Mutating a nanobody against an arabinanase domain protein

The target is an extracellular endo-alpha-(1->5)-L-arabinanase C-terminal domain-containing protein from Gammaproteobacteria, or possibly one domain of it: MKKALTILLSMLLAGIAHGADLSSASLSGKWTFTHMILDGEKTVPVNLGMEFLPSGEVVNYSRAGKEKNRGNYVIDQGVITYTDKRGPQRWEVKQFDGDTLIVDHKGAEMFFTRP

The binder starts as this 126-residue nanobody: QVQLVESGGGLVQAGDSLRLSCAASGRTFNIYAMAWFRQAPGKEREFVAAIEWIGDDTYYADSVRGRFTISKDNAKNTVNLRMNSLKSEDTAIYYCAAILDPFSLGTDDPDGVDYWGQGTQVTVSS

In silico complex, binder last:
Amino acid sequence: MKKALTILLSMLLAGIAHGADLSSASLSGKWTFTHMILDGEKTVPVNLGMEFLPSGEVVNYSRAGKEKNRGNYVIDQGVITYTDKRGPQRWEVKQFDGDTLIVDHKGAEMFFTRP
Amino acid sequence: QVQLVESGGGLVQAGDSLRLSCAASGRTFNIYAMAWFRQAPGKEREFVAAIEWIGDDTYYADSVRGRFTISKDNAKNTVNLRMNSLKSEDTAIYYCAAILDPFSLGTDDPDGVDYWGQGTQVTVSS
Repeated sequence: MKKALTILLSMLLAGIAHGADLSSASLSGKWTFTHMILDGEKTVPVNLGMEFLPSGEVVNYSRAGKEKNRGNYVIDQGVITYTDKRGPQRWEVKQFDGDTLIVDHKGAEMFFTRP
Repeated sequence: QVQLVESGGGLVQAGDSLRLSCAASGRTFNIYAMAWFRQAPGKEREFVAAIEWIGDDTYYADSVRGRFTISKDNAKNTVNLRMNSLKSEDTAIYYCAAILDPFSLGTDDPDGVDYWGQGTQVTVSS
């Protein structure tokens, strides 16, 4: 009973901890923006590279793999605020486990994976 | 997978207005934003205006702000560019563009465009 409950609780906390562990450190590194879902419709995979830096910058890459531009990000309580020449863009985090990031942006779900 | 067809170009006088249209077909639900670029003879292709498909946010090059208006009709899969107070420096081939990602709107770079139309000529005589 106690051992089984402990294992179950640990598994629940590990799942919750993946969603709760979003930080500049855990987000830092290379990601691929793969696709979006809007109203249940999935876009064709676009697979664009980007890199979140510990400095708070985001490097965006062209399809050819060259640096295209930079934005900035700030994380606060399950929200990533991405800022570029358009101004701040709000990304509500729906899922984060260190290797997969799903955010809501203006009603679309945006999908990111580690390379 | 996305085809873009522009219309509405032509020869006009300085001070006139024109309305360009772009019809999108194919996998249009993949579109994040639509844009207009233009290319004058001997110059690089430059950004004019963009509109987000998943919202209503619009963006304009400084050279056209206040004179040009971009709009869309999601039901008809069209984007329009109303060009008022045209000047000789607006003479160019105008290209419709489709953008599939949220990051390319942060740049005026044609490399962020996923699909191009064939272009429509706008000529403004003095």

The site spans strands and loops of the target. Its strands supply hydrophobic and aromatic residues, including F33, M36, L48, M50, Y82, W91, H105 and M110, and the site also holds the basic R63, K68, K85, R86 and K106. Numbering runs sequentially along each chain, without an antibody scheme.

Every structure and binding effect here is computed, and none has been measured. Each design is made from the parent, meaning the best design so far.

1. What happens with R to W at position 27 and F to I at position 103? In CDR1, R27 only grazes target V44, while F103 in CDR3 sits among target F33, M50, N60, Y82, W91 and F112. Result: The pair is predicted to stabilize the complex, and both mutations enter the parent. W27 has no lasting contact. I103 keeps most of the old neighbors, loses target F112 and adds L48 and M110. A branched aliphatic side chain may fit this hydrophobic pocket better, although neither mutation is tested alone.

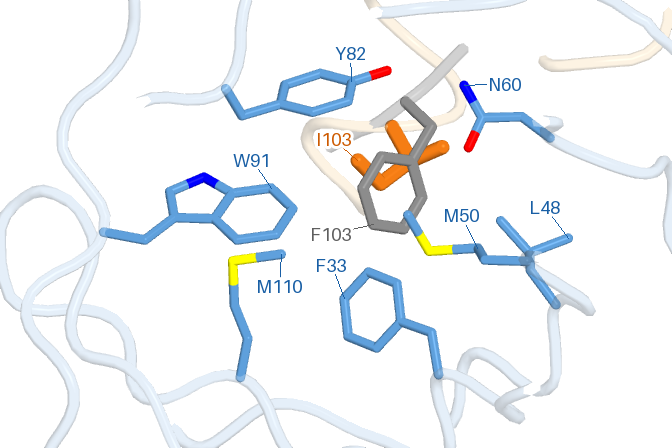
F to I at position 103 among target F33, L48, M50, Y82, W91 and M110, with the old side chain gray, the new one orange and target residues blue. Here and below, any dashes link polar atoms that lie close in one sampled model; the text counts only contacts that most of the models share.

2. How does T to W at position 28 fare? This CDR1 threonine just brushes target K42. Result: The design comes out about level in the prediction, and the parent stays. W28 finds no steady partner, which suggests that its extra surface has nothing to pack against.

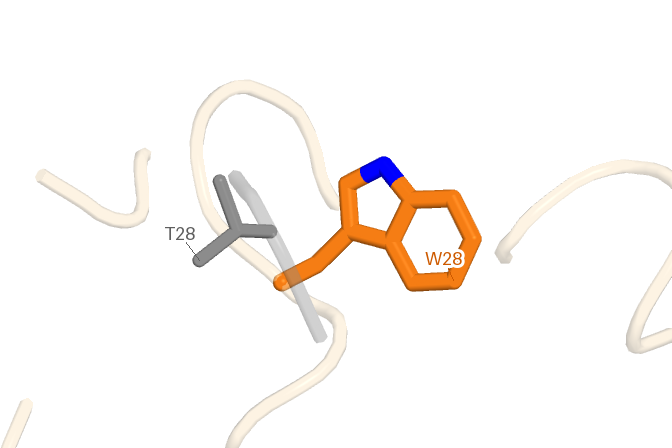
T to W at position 28, with the old binder laid onto the new pose and no target residue near enough to draw.

3. What follows from E to S at position 52 and I to G at position 103? E52 in CDR2 forms a salt bridge with target K106, and I103 occupies the hydrophobic pocket. Result: These mutations are predicted to destabilize the complex greatly and are dropped. The binder shifts, S52 holds no regular contact, and G103 merely skims target Y82, D84, Q89 and W91. Emptying the pocket and removing a charge pair could both be costly, but their shares cannot be separated.

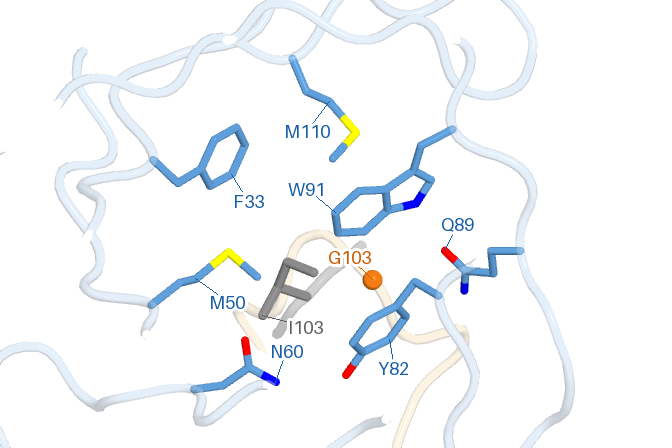
I to G at position 103, with target F33, M50, Y82, Q89 and W91.

4. What about L to Y at position 105 with D to Q at position 111, both in CDR3? L105 rests on target R86, and D111 pairs with the charge of target K68. Result: The design falls far behind in the prediction and is set aside. No reliable bound arrangement emerges, so its contacts are unknown. Crowding by the larger ring and loss of the negative charge are both possible causes.

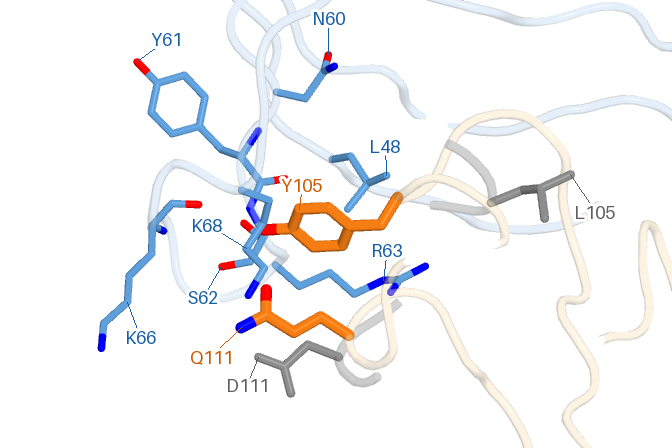
L to Y at position 105 and D to Q at position 111, laid onto the parent's pose near target L48, N60, R63 and K68.

5. Suppose T to W at position 28 comes with D to S at position 108: what then? T28 lightly touches target K42, and D108 in CDR3 lightly touches target K85. Result: Predicted stability is essentially unchanged, so neither mutation is kept. W28 again lacks a partner, and S108 stays at the fringe of target K85. Binder T107 gains a backbone hydrogen bond to that lysine while binder L100 loses target V44, changes that may offset each other.

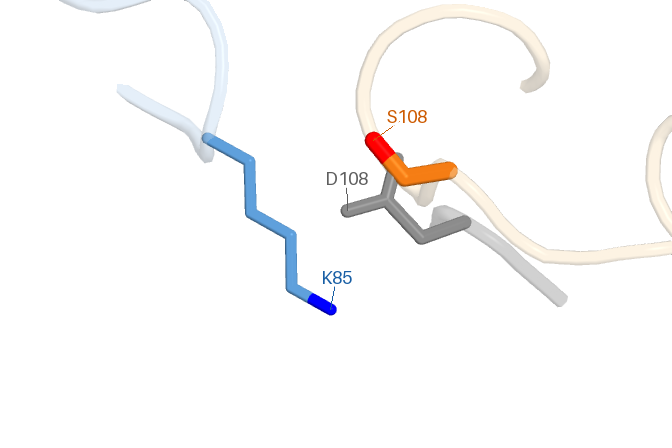
D to S at position 108 beside target K85.

6. Where do S to G at position 104 and T to E at position 107 lead? In CDR3, S104 has glancing contact with target L48 and R63, and T107 with target N69. Result: A large destabilization is predicted, and the parent stands. E107 lies against target K68 and N69 and forms a salt bridge with the lysine, but binder D109 loses its own bridge there. G104 makes no lasting contact. The new charge pair may simply replace an old one, while glycine may loosen the loop.

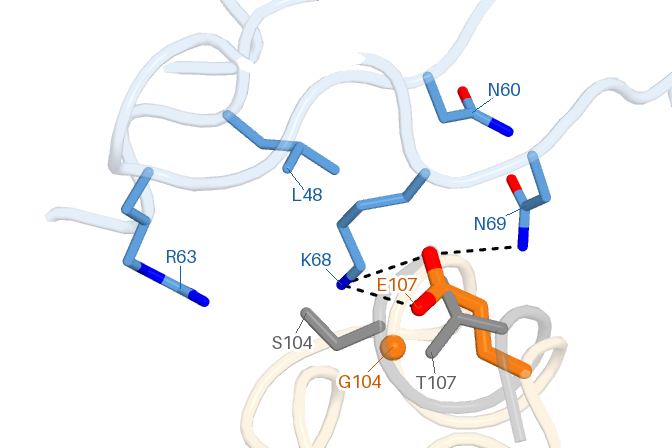
S to G at position 104 and T to E at position 107, with target L48, R63, K68 and N69.

7. What is the effect of I to S at position 54 plus G to F at position 106? I54 in CDR2 grazes target L38 and K106, and G106 in CDR3 skims target N69, D84, K85 and R86. Result: In the prediction this design comes out far behind, and it is discarded. The binder moves, S54 only brushes target K106, and F106 settles on nothing. Binder Y32 also loses its hydrogen bond to target H105. Perhaps the loop needs glycine's small size or flexibility, though the serine may contribute.

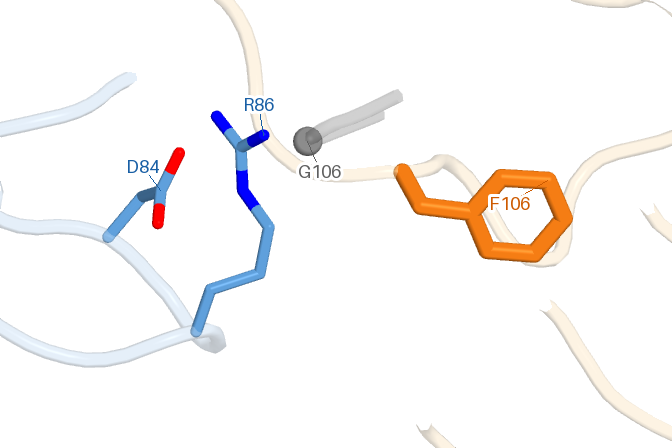
G to F at position 106 near target D84 and R86.

8. How does the pocket respond to I to M at position 103 alone? I103 contacts target F33, L48, M50, N60, Y82, W91 and M110. Result: Methionine is predicted to destabilize the complex, so isoleucine remains. M103 stays in the pocket but misses target L48 and M110, as the original phenylalanine does. Shape seems to matter alongside hydrophobicity, with the branched side chain reaching walls that the others do not.

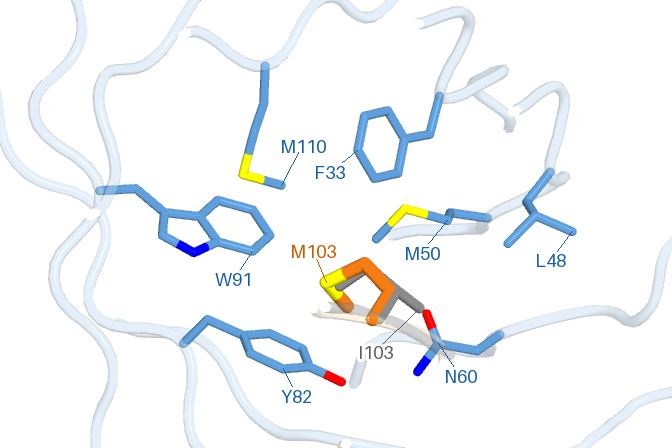
I to M at position 103 among target F33, L48, M50, Y82, W91 and M110.

9. And next door, what does P to N at position 102 do? P102 lies against target M36, H105 and M110, and its backbone hydrogen-bonds to target R86. Result: The mutation puts the design far behind in the prediction and is not retained. The binder can no longer be placed with confidence. Proline probably supplies both a nonpolar surface and a rigid backbone next to the pocket residue, and asparagine offers neither.

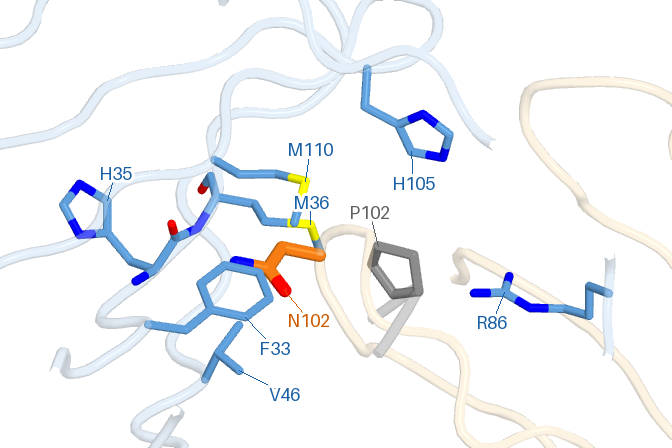
P to N at position 102, laid onto the parent's pose with target M36, R86, H105 and M110.

10. What comes of Y to W at position 32 and S to T at position 104? Y32 in CDR1 packs against target H105 and hydrogen-bonds to it, while S104 brushes target L48 and R63. Result: This design comes out ahead in the prediction and becomes the parent, with both mutations. W32 spreads across target M36, H105, K106 and A108, whereas T104 only grazes target L48. The broad indole ring plausibly repays the lost hydrogen bond with packing, although threonine could also help by stiffening CDR3.

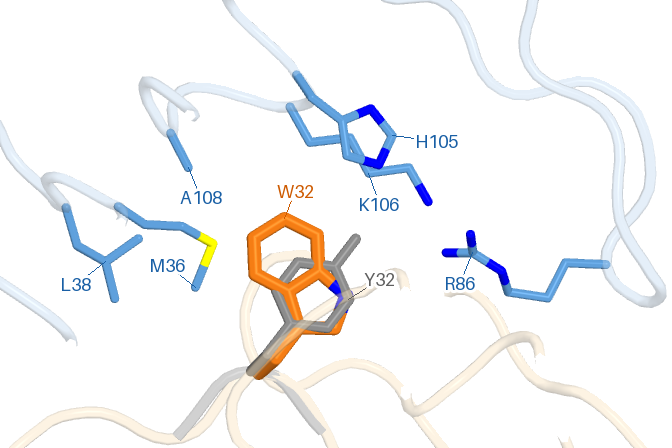
Y to W at position 32, with target M36, H105, K106 and A108.

11. How do P to K at position 102 and D to E at position 109 play out? P102 still meets target M36, H105, M110 and R86, and D109 in CDR3 forms a salt bridge with target K68. Result: Together they are predicted to destabilize the complex severely, and both are dropped. There is no dependable pose to inspect. Since glutamate preserves the charge and asparagine at 102 also fares badly, losing proline is the likelier cause.

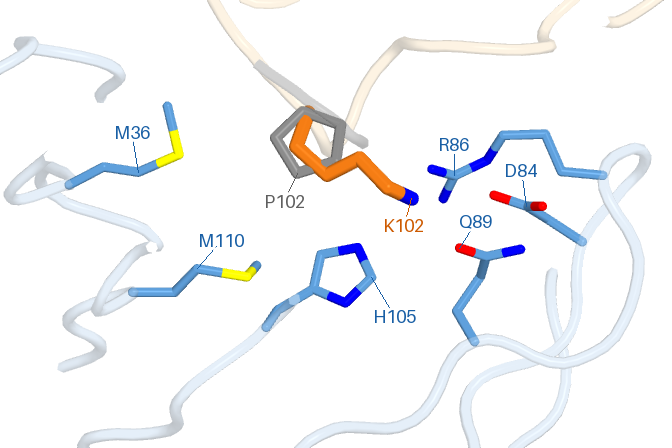
P to K at position 102, laid onto the parent's pose near target M36, R86, H105 and M110.

12. What does a different aromatic ring do, with W to F at position 32? W32 covers target M36, H105, K106 and A108. Result: Phenylalanine comes out behind in the prediction, and tryptophan stays. F32 retains only target H105, much like the earlier tyrosine. This single mutation supports the inference that the patch rewards tryptophan's larger surface.

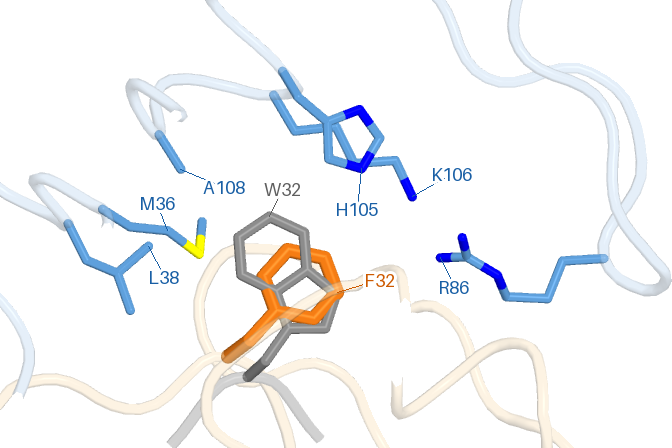
W to F at position 32, with target M36, H105, K106 and A108.

13. What if D to Y at position 101 accompanies P to T at position 102? D101 in CDR3 lies on target F33 and V46, and P102 contacts target M36, H105, M110 and R86. Result: The prediction places the design far behind, leaving the parent in place. Its binding geometry is uncertain. Another replacement of proline fits the idea that the ring is needed, but any effect of the tyrosine is hidden.

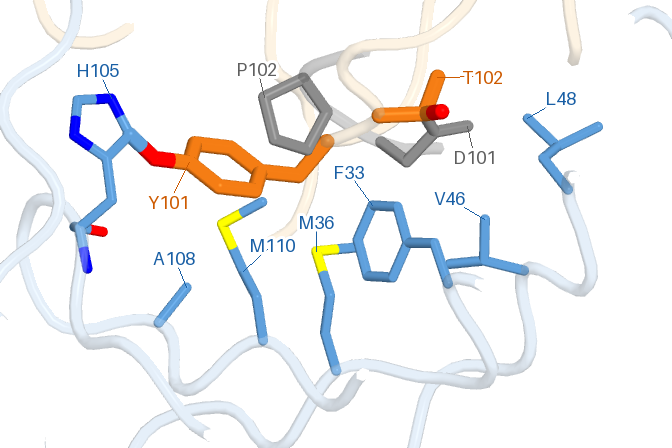
D to Y at position 101 and P to T at position 102, with target F33, M36, V46, H105 and M110.

14. How does the complex take I to R at position 103 and D to F at position 109? I103 fills the pocket around target F33, M50 and W91, and D109 pairs with target K68. Result: Strong destabilization is predicted, and neither mutation survives. No trustworthy pose is found. Burying arginine's charge among hydrophobic residues is probably expensive, and phenylalanine cannot keep the salt bridge.

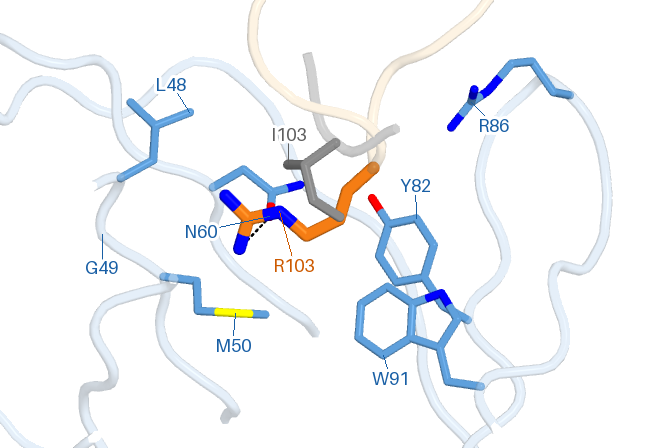
I to R at position 103, with target L48, M50, Y82, R86 and W91.

15. What should we expect from D to W at position 108? In the current parent, D108 leans on target K85 and forms a salt bridge with it. Result: Tryptophan is predicted to stabilize the complex and joins the parent. W108 still packs against target K85, binder G106 gains a backbone-to-backbone hydrogen bond with that lysine, and binder F29 reaches target V44. Serine here made little difference in an earlier paired design, so the gain may come from laying a broad ring along lysine's hydrocarbon stem rather than from removing the charge.

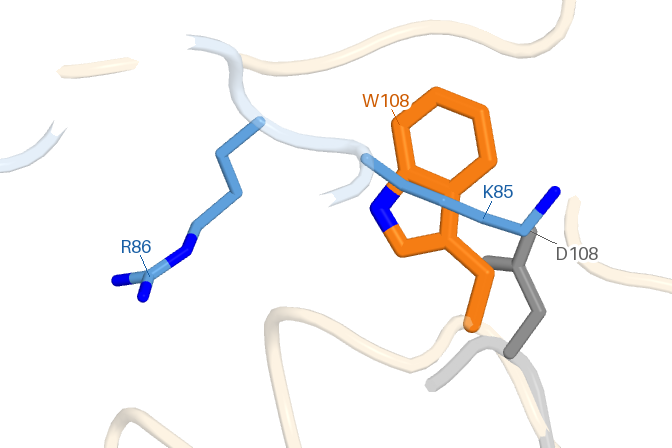
D to W at position 108 beside target K85 and R86.

16. What does a charge do in CDR2, with I to E at position 54? I54 rests against target L38. Result: The design roughly ties with the parent in the prediction and is not adopted. E54 has no persistent contact, so the packing against target L38 appears to be worth little. This also points toward position 106 as the larger problem in design 7, without proving it.

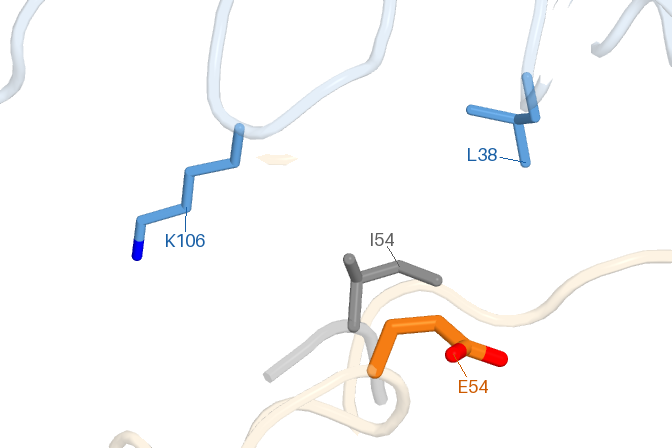
I to E at position 54 near target L38 and K106.

17. What changes with Y to F at position 59? Y59 in CDR2 lies on target R86 and hydrogen-bonds to target K106. Result: The modelled complex is about as stable as before, and the parent is retained. F59 keeps the packing on target R86 without the hydrogen bond, suggesting that the hydroxyl adds little.

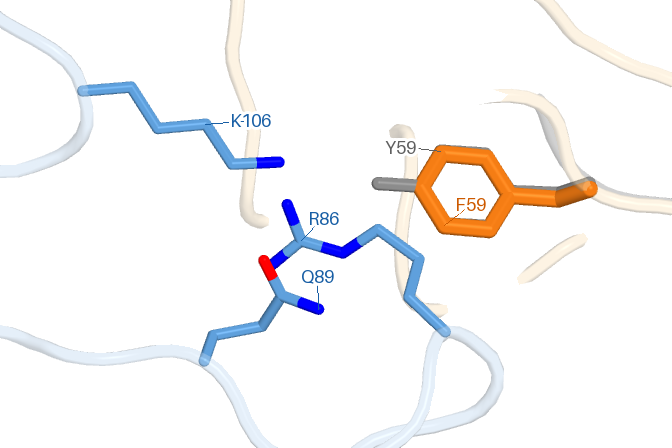
Y to F at position 59, with target R86, Q89 and K106.

The best overall is design 15, which comes out far ahead of the start in the prediction and has a confidently modelled interface. It carries W27, W32, I103, T104 and W108: QVQLVESGGGLVQAGDSLRLSCAASGWTFNIWAMAWFRQAPGKEREFVAAIEWIGDDTYYADSVRGRFTISKDNAKNTVNLRMNSLKSEDTAIYYCAAILDPITLGTWDPDGVDYWGQGTQVTVSS

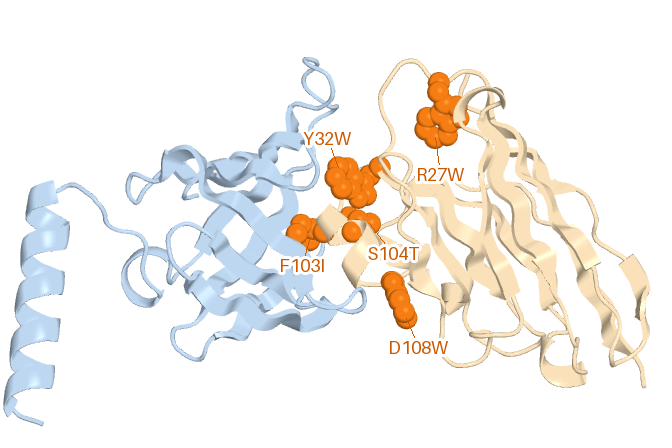
The final complex, with the target pale blue, the binder pale orange and side chains that differ from the start as orange spheres.

So what does this target want from a binder? The predictions favor a branched hydrophobic isoleucine at binder position 103, in the pocket of target F33, L48, M50, Y82, W91 and M110, with proline just before it at 102. They favor tryptophan at binder position 32, across target M36, H105, K106 and A108, and at position 108, against target K85. Around this core, the best model pairs binder E52, D57 and D114 with the target's basic residues, although these salt bridges are not tested singly. Neither are binder W27 and T104.

The predictions disfavor replacing binder P102, shrinking W32, or putting methionine at 103. Paired mutations also caution against glycine or arginine at 103, bulk at 106, and the combinations tried at 104 with 107 and at 105 with 111. The single mutations at binder positions 28, 54 and 59 make little predicted difference.